Student: An arginine on this target, an MPN domain-containing protein from Gammaproteobacteria, meets both acidic and aromatic side chains of a 64-residue minibinder.

The target is: MALRILEGRAVSVGPLLSEPDVAGRFFRLRLGTETREHFEVAFLDTRNRLIAVERLFSGSIDGAVIHPRVVVQRALAQNAAAVLLAHNHPSGHCEPSAADRAITLRLKEALALVEVRVLDHFVVAAGRSTSMAQLGDL

The starting binder is: MSLIERWARRLVARDPEEAERLIRKAERYLEKYPDMDGEDLRFMKEVLRALIEARREGRRRRRR

Here is the predicted structure of the unmutated complex.
Amino acid sequence: MALRILEGRAVSVGPLLSEPDVAGRFFRLRLGTETREHFEVAFLDTRNRLIAVERLFSGSIDGAVIHPRVVVQRALAQNAAAVLLAHNHPSGHCEPSAADRAITLRLKEALALVEVRVLDHFVVAAGRSTSMAQLGDL
Amino acid sequence: MSLIERWARRLVARDPEEAERLIRKAERYLEKYPDMDGEDLRFMKEVLRALIEARREGRRRRRR
């Protein structure tokens, strides 16, 4: 999904990522077949349009470390108003873990310090995705 | 000037009451997560410092 400009007109080439079903499909396509854990952030503007998506952390199943500093730094660099978070469990269940909930809260609090909202966090496993916002975890 | 400093100055100019709230939030964040790694700690302190400095500059411009 992308927005592009053609001859001075904006052309939307996909649905808005602010919709949970759309965002879930977007991250399943990006992460659903990955064999390593990755953590991605989609940066959104004030109208919830996609600015960019970045894969900020990667590692072994037991080695990934998510740093709130890096996410805040990239959000400021992208001039984001909001973000969508996503990560995958290559051999795991797509239910959020206690660790997933803890880091999501920490990221939400860190990003709030610079006026960036966390709209959702998607956990992707086995070609499925779980929206943490729909579970009430945000 | 860093992105954080530029953002903080714009915030204070636009909404000084929100800047006050964010200063308190940043202080609470640093208290809540005392075991964060050194680079994260330095960065979050930089956010707080930028807000405080921007507030100080804004207060000086609002002279009697």

Tutor: That is target R69, contacted by binder E39, D40 and F43. Every structure and outcome here reflects a prediction of the interface, not a laboratory measurement. We compare each mutant with the current lead, initially the starting binder.

Student: Binder R14 forms a salt bridge with target E115, and F43 rests against target R69, V72 and Q73. Would I regret ordering R14Y/F43Y?

Tutor: Probably; predicted binding gets far worse, with no reliable pose. Losing the charge pair or crowding in a hydroxyl could be responsible.

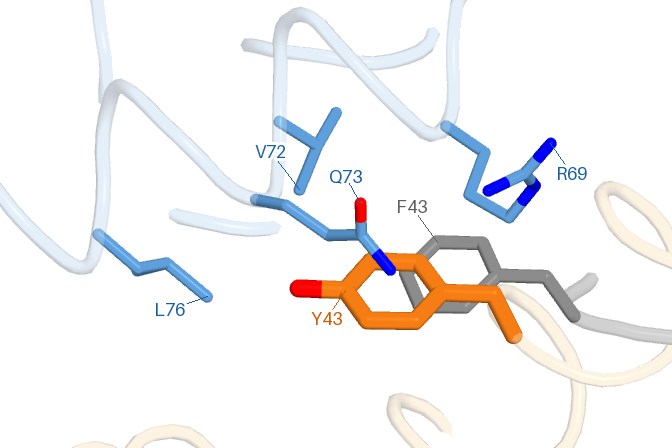
F43Y, old side chain gray and new orange, with target R69, V72, Q73 and L76 in blue. Here and below, any dashes link polar atoms that lie close in one sampled model; the discussion ignores those that don't recur across predictions.

Student: Binder Y29 lies across target R106, E109, A110 and L113, hydrogen-bonding to R106. Does R14F/Y29L weaken binding?

Tutor: Yes, greatly, in the prediction. No convincing complex forms, perhaps because both the salt bridge and the broad tyrosine ring are gone.

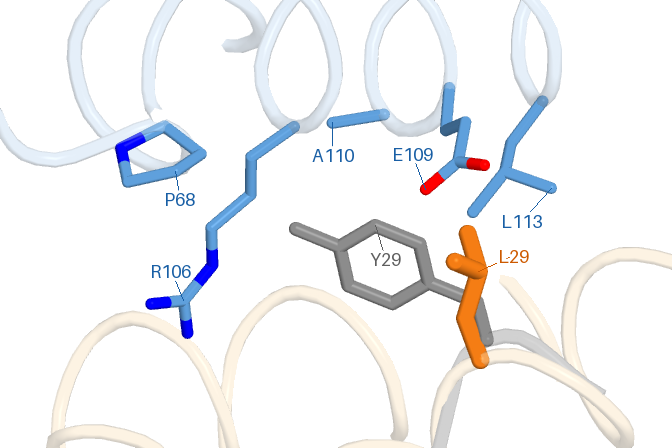
Y29L overlaid on the earlier pose, with target R106, E109, A110 and L113.

Student: Binder K25 only grazes target L113. Before I order K25F/F43Y, does it hurt binding?

Tutor: Yes, modelled binding suffers badly, and placement becomes uncertain. F43Y is a recurring suspect, though it isn't isolated.

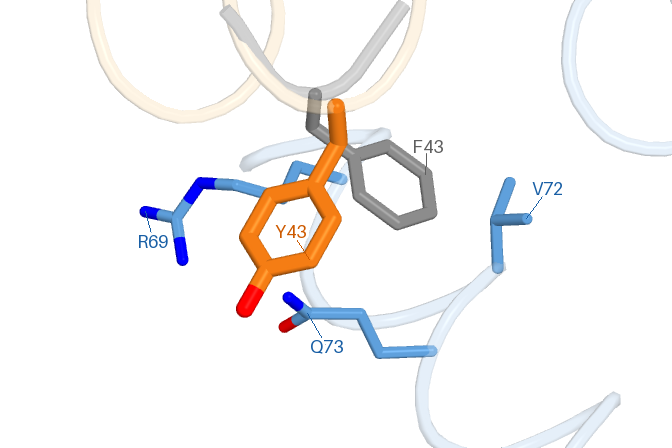
F43Y overlaid on the earlier pose, with target R69, V72 and Q73.

Student: Binder A26 sits against target L113. Is A26L/F43Y worth pursuing?

Tutor: No, it is predicted to bind far worse, without a settled pose. Leucine may overfill alanine's space, but F43Y confounds that reading.

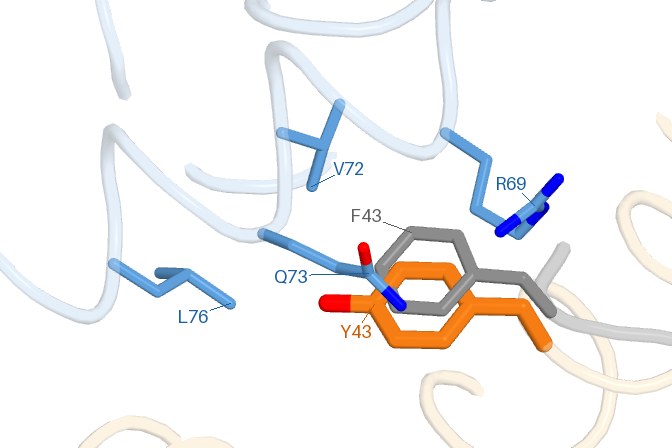
F43Y with target R69, V72, Q73 and L76.

Student: Binder L11 just brushes target E115. Would I regret L11M/Y29M?

Tutor: Probably; computed binding drops steeply, leaving no trustworthy contacts. Flexible methionine may replace Y29's flat ring poorly.

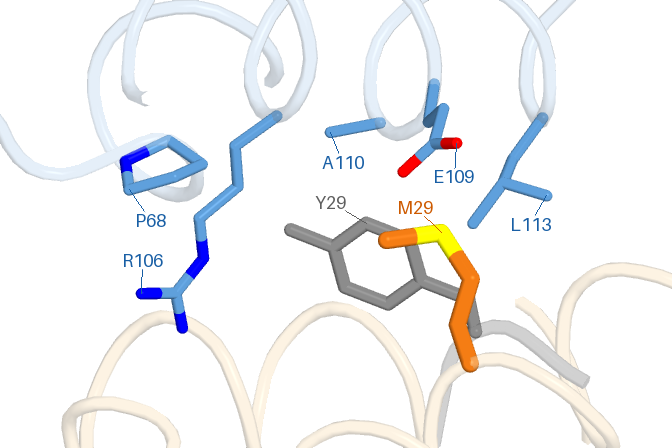
Y29M overlaid on the earlier pose, with target R106, E109, A110 and L113.

Student: Binder D40 makes a salt bridge to target R69. Does K25Q/D40L weaken binding?

Tutor: Yes, predicted binding falls sharply, with no dependable arrangement. Leucine cannot balance the arginine's charge, which may matter.

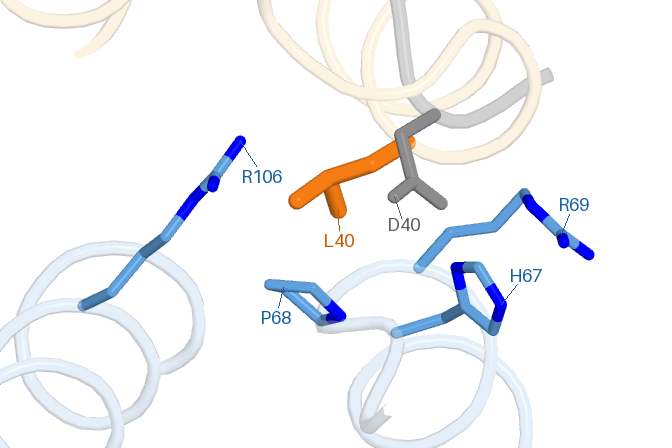
D40L overlaid on the earlier pose, with target H67, P68, R69 and R106.

Student: Before Y29M/D40S goes on the order sheet, does replacing that ring and that acid together hurt?

Tutor: Yes, expected binding suffers greatly, and the pose is unresolved. Either loss could explain it.

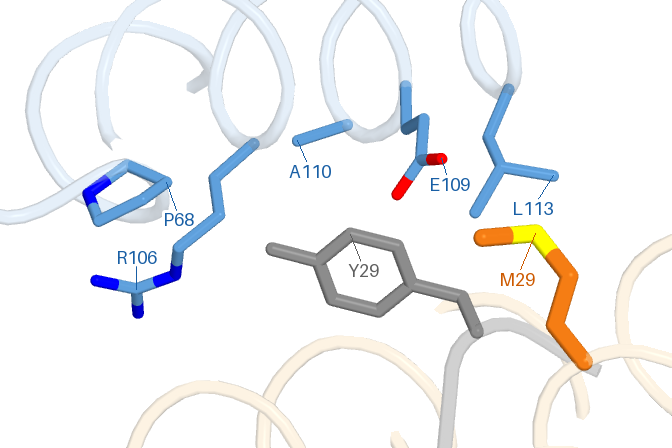
Y29M with target R106, E109, A110 and L113.

Student: Binder L3 touches target A77, while the loop residue Y33 leans on target R106 and hydrogen-bonds to E109. Is L3I/Y33H worth pursuing?

Tutor: No, modelled binding is far worse, with no clear docking. Histidine may lack tyrosine's reach, or isoleucine's branching may suit the first helix poorly.

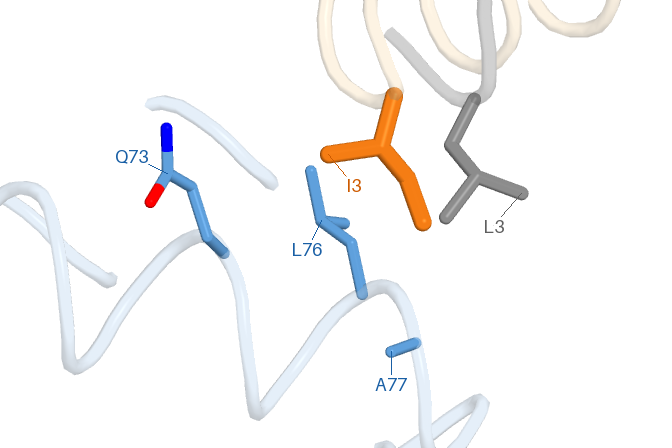
L3I with target Q73, L76 and A77.

Student: Binder W7 contacts target L76, L113 and V114 and hydrogen-bonds to E115; binder P16 makes no lasting contact. Would I regret W7F/P16L?

Tutor: No, it improves predicted binding and becomes the current lead. F7 nestles against target L76, V114 and E115 without the hydrogen bond. Binder L3 gains target L76, while binder L22 loses target L113. The smaller ring may fit better, or L16, still without steady contact, may stabilize the second helix. Their contributions can't be separated.

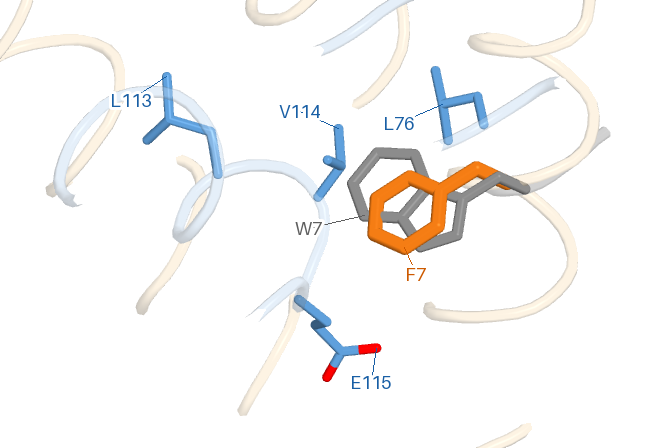
W7F with target L76, L113, V114 and E115.

Student: Binder K32 and E39 form salt bridges with target E109 and R69, respectively. Does K32A/E39S weaken binding?

Tutor: Yes, severely, according to the prediction, and no credible pose remains. Short neutral side chains probably sacrifice packing as well as charge pairing.

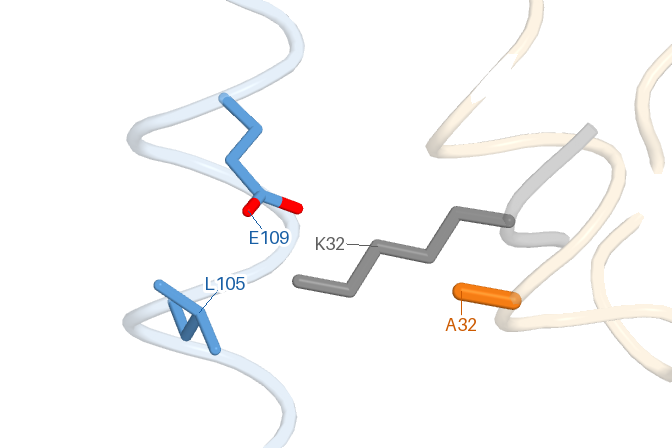
K32A overlaid on the earlier pose, with target L105 and E109.

Student: I52 and G58, in the binder's third helix, have no consistent target contact. Before I order I52L/G58Y, does it hurt?

Tutor: Yes, computed binding suffers greatly. Neither new residue engages the target, and binder L22 regains target L113, so the contacts don't explain the loss.

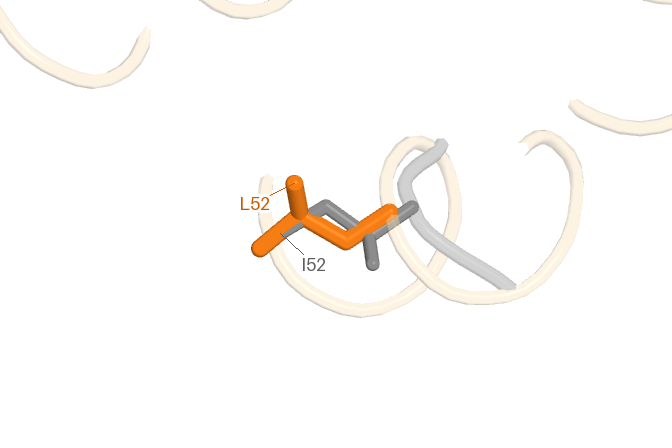
I52L, with no target residue close enough to draw.

Student: Back at the binder positions beside target L113, is K25I/Y29V worth pursuing?

Tutor: No, it is expected to bind far worse and cannot be placed reliably. The ring is lost again, and both beta-branched replacements may destabilize the helix.

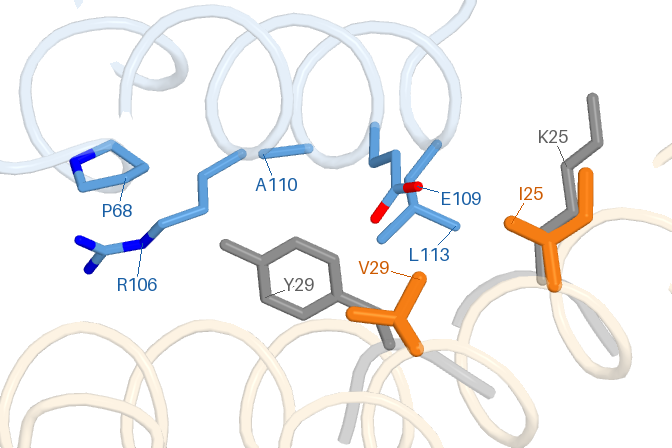
K25I/Y29V with target R106, E109, A110 and L113.

Student: Binder Y33 still hydrogen-bonds to target E109, and F43 covers target R69. Would I regret Y33F/F43K?

Tutor: Probably; predicted binding gets much worse, with no definite pose. Phenylalanine lacks the bonding hydroxyl, and lysine could repel the arginine.

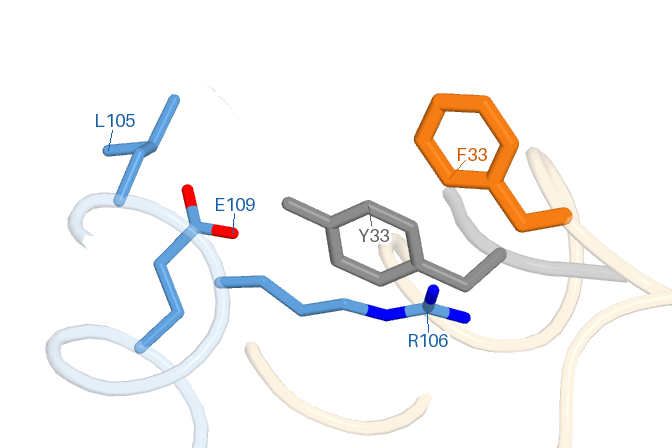
Y33F overlaid on the earlier pose, with target L105, R106 and E109.

Student: Binder E18 sits near the similarly negative target E115. Does E18W/K25E weaken binding?

Tutor: Yes, modelled binding is far weaker and the placement doubtful. Tryptophan's bulk or the charge reversal at binder position 25 might outweigh any relief from repulsion.

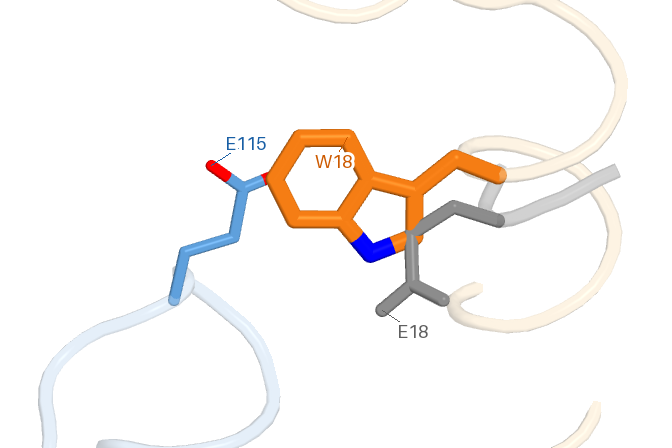
E18W with target E115.

Student: Binder V47, like K25, only skims target L113. Before I order K25Q/V47L, does it hurt?

Tutor: No, the prediction is essentially neutral, and the current lead stays. However, the pose changes: binder Q25 meets target R30, and binder L47 grazes target L29. That says little about tolerance at the original site.

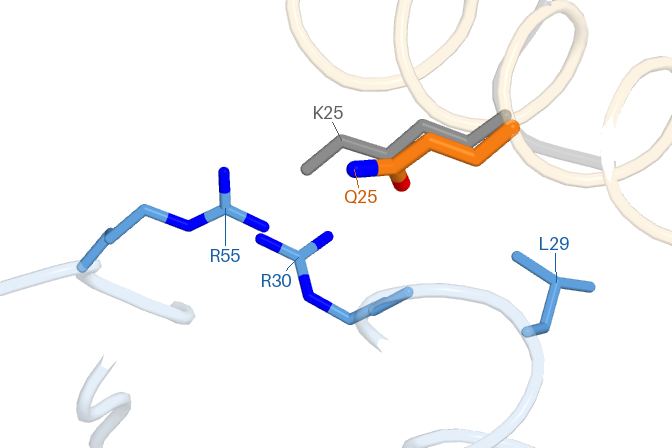
K25Q, with the old binder overlaid on the new pose, beside target L29, R30 and R55.

Student: With binder E18 near target E115 and binder E39 paired with target R69, is E18L/E39Q worth pursuing?

Tutor: Yes, it is predicted to bind better and becomes the current lead. L18 rests against target E115, which binder L22 no longer does. Q39 stays against target R69, trading the salt bridge for a hydrogen bond. Leucine plausibly removes repulsion while glutamine preserves reach, but neither substitution earns the credit alone.

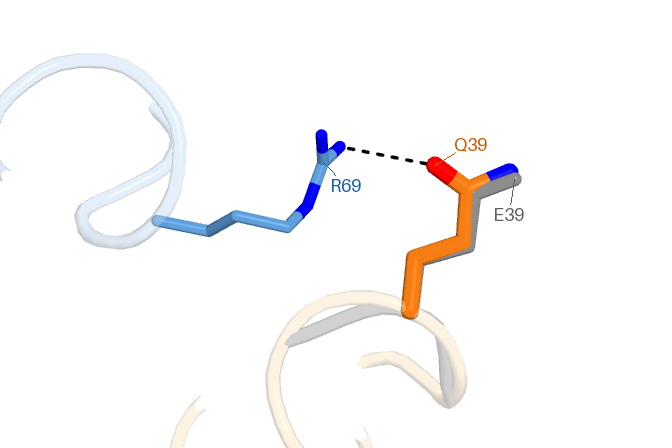
E39Q with target R69.

Student: Binder K25 still brushes target L113, and F43 still meets target R69, V72 and Q73. Would I regret K25M/F43Y?

Tutor: Probably; expected binding gets far worse, with no secure pose. Every mutant carrying F43Y fares this way, suggesting the patch accommodates a hydroxyl poorly.

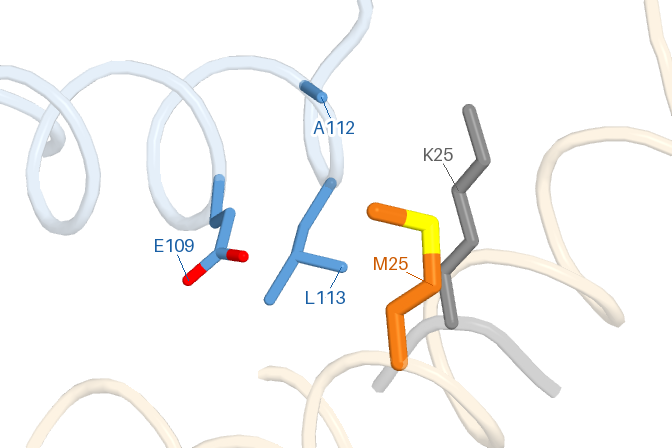
K25M overlaid on the earlier pose, with target E109, A112 and L113.

Student: Binder Y29 hydrogen-bonds to target R106 in the current lead. Does K25M/Y29F weaken binding?

Tutor: No, predicted binding looks unaffected, so the current lead stays. F29 keeps the packing without that bond, and M25 skims target A112 and L113. Binder D40 gains contact with target H67 and a hydrogen bond to R69's backbone. The ring seems to matter more than its hydroxyl, and tolerance of K25M here further implicates F43Y in the previous mutant.

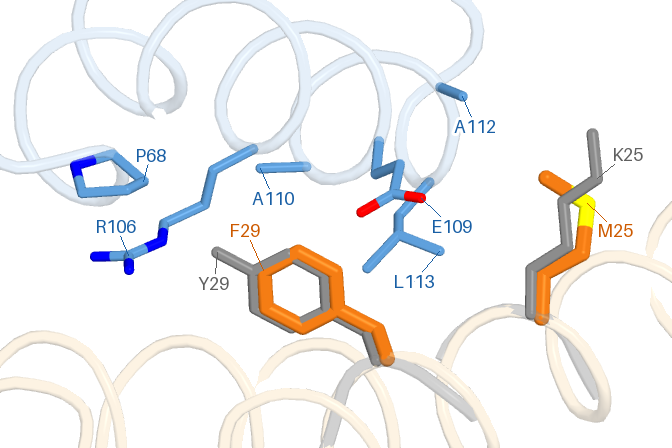
K25M/Y29F with target R106, E109, A110, A112 and L113.

Student: Which design comes out best overall?

Tutor: The one carrying W7F/P16L/E18L/E39Q, predicted to bind far better than the start, with a confidently modelled interface.

Its sequence is: MSLIERFARRLVARDLELAERLIRKAERYLEKYPDMDGQDLRFMKEVLRALIEARREGRRRRRR

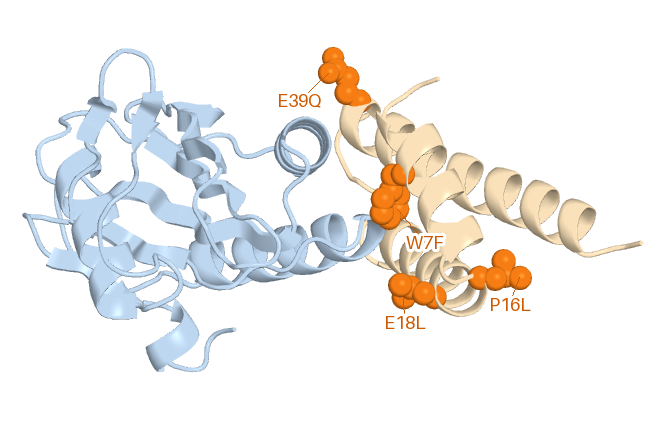
The final complex, target pale blue and binder pale orange, with side chains that differ from the start as orange spheres.

Student: So what does this target want from a binder?

Tutor: The substitutions come in pairs, so individual preferences are inferences. The predictions favor aromatic packing from each helix: F7 against target L76 and V114, tyrosine or phenylalanine at 29 across target R106, E109, A110 and L113, and F43 over target R69, V72 and Q73. Binder L3, A26 and M44 add nonpolar contact.

They also favor polar partners for the target's charges: binder R14 for E115, binder K32 and Y33 for E109, and binder D40 and Q39 for R69. Beside target E115, leucine appears preferable to an acid at binder position 18.

They argue against nonaromatic residues at binder position 29, tyrosine or lysine at 43, and replacing salt-bridging residues with short or hydrophobic ones. Even substitutions away from the interface can carry a large predicted cost.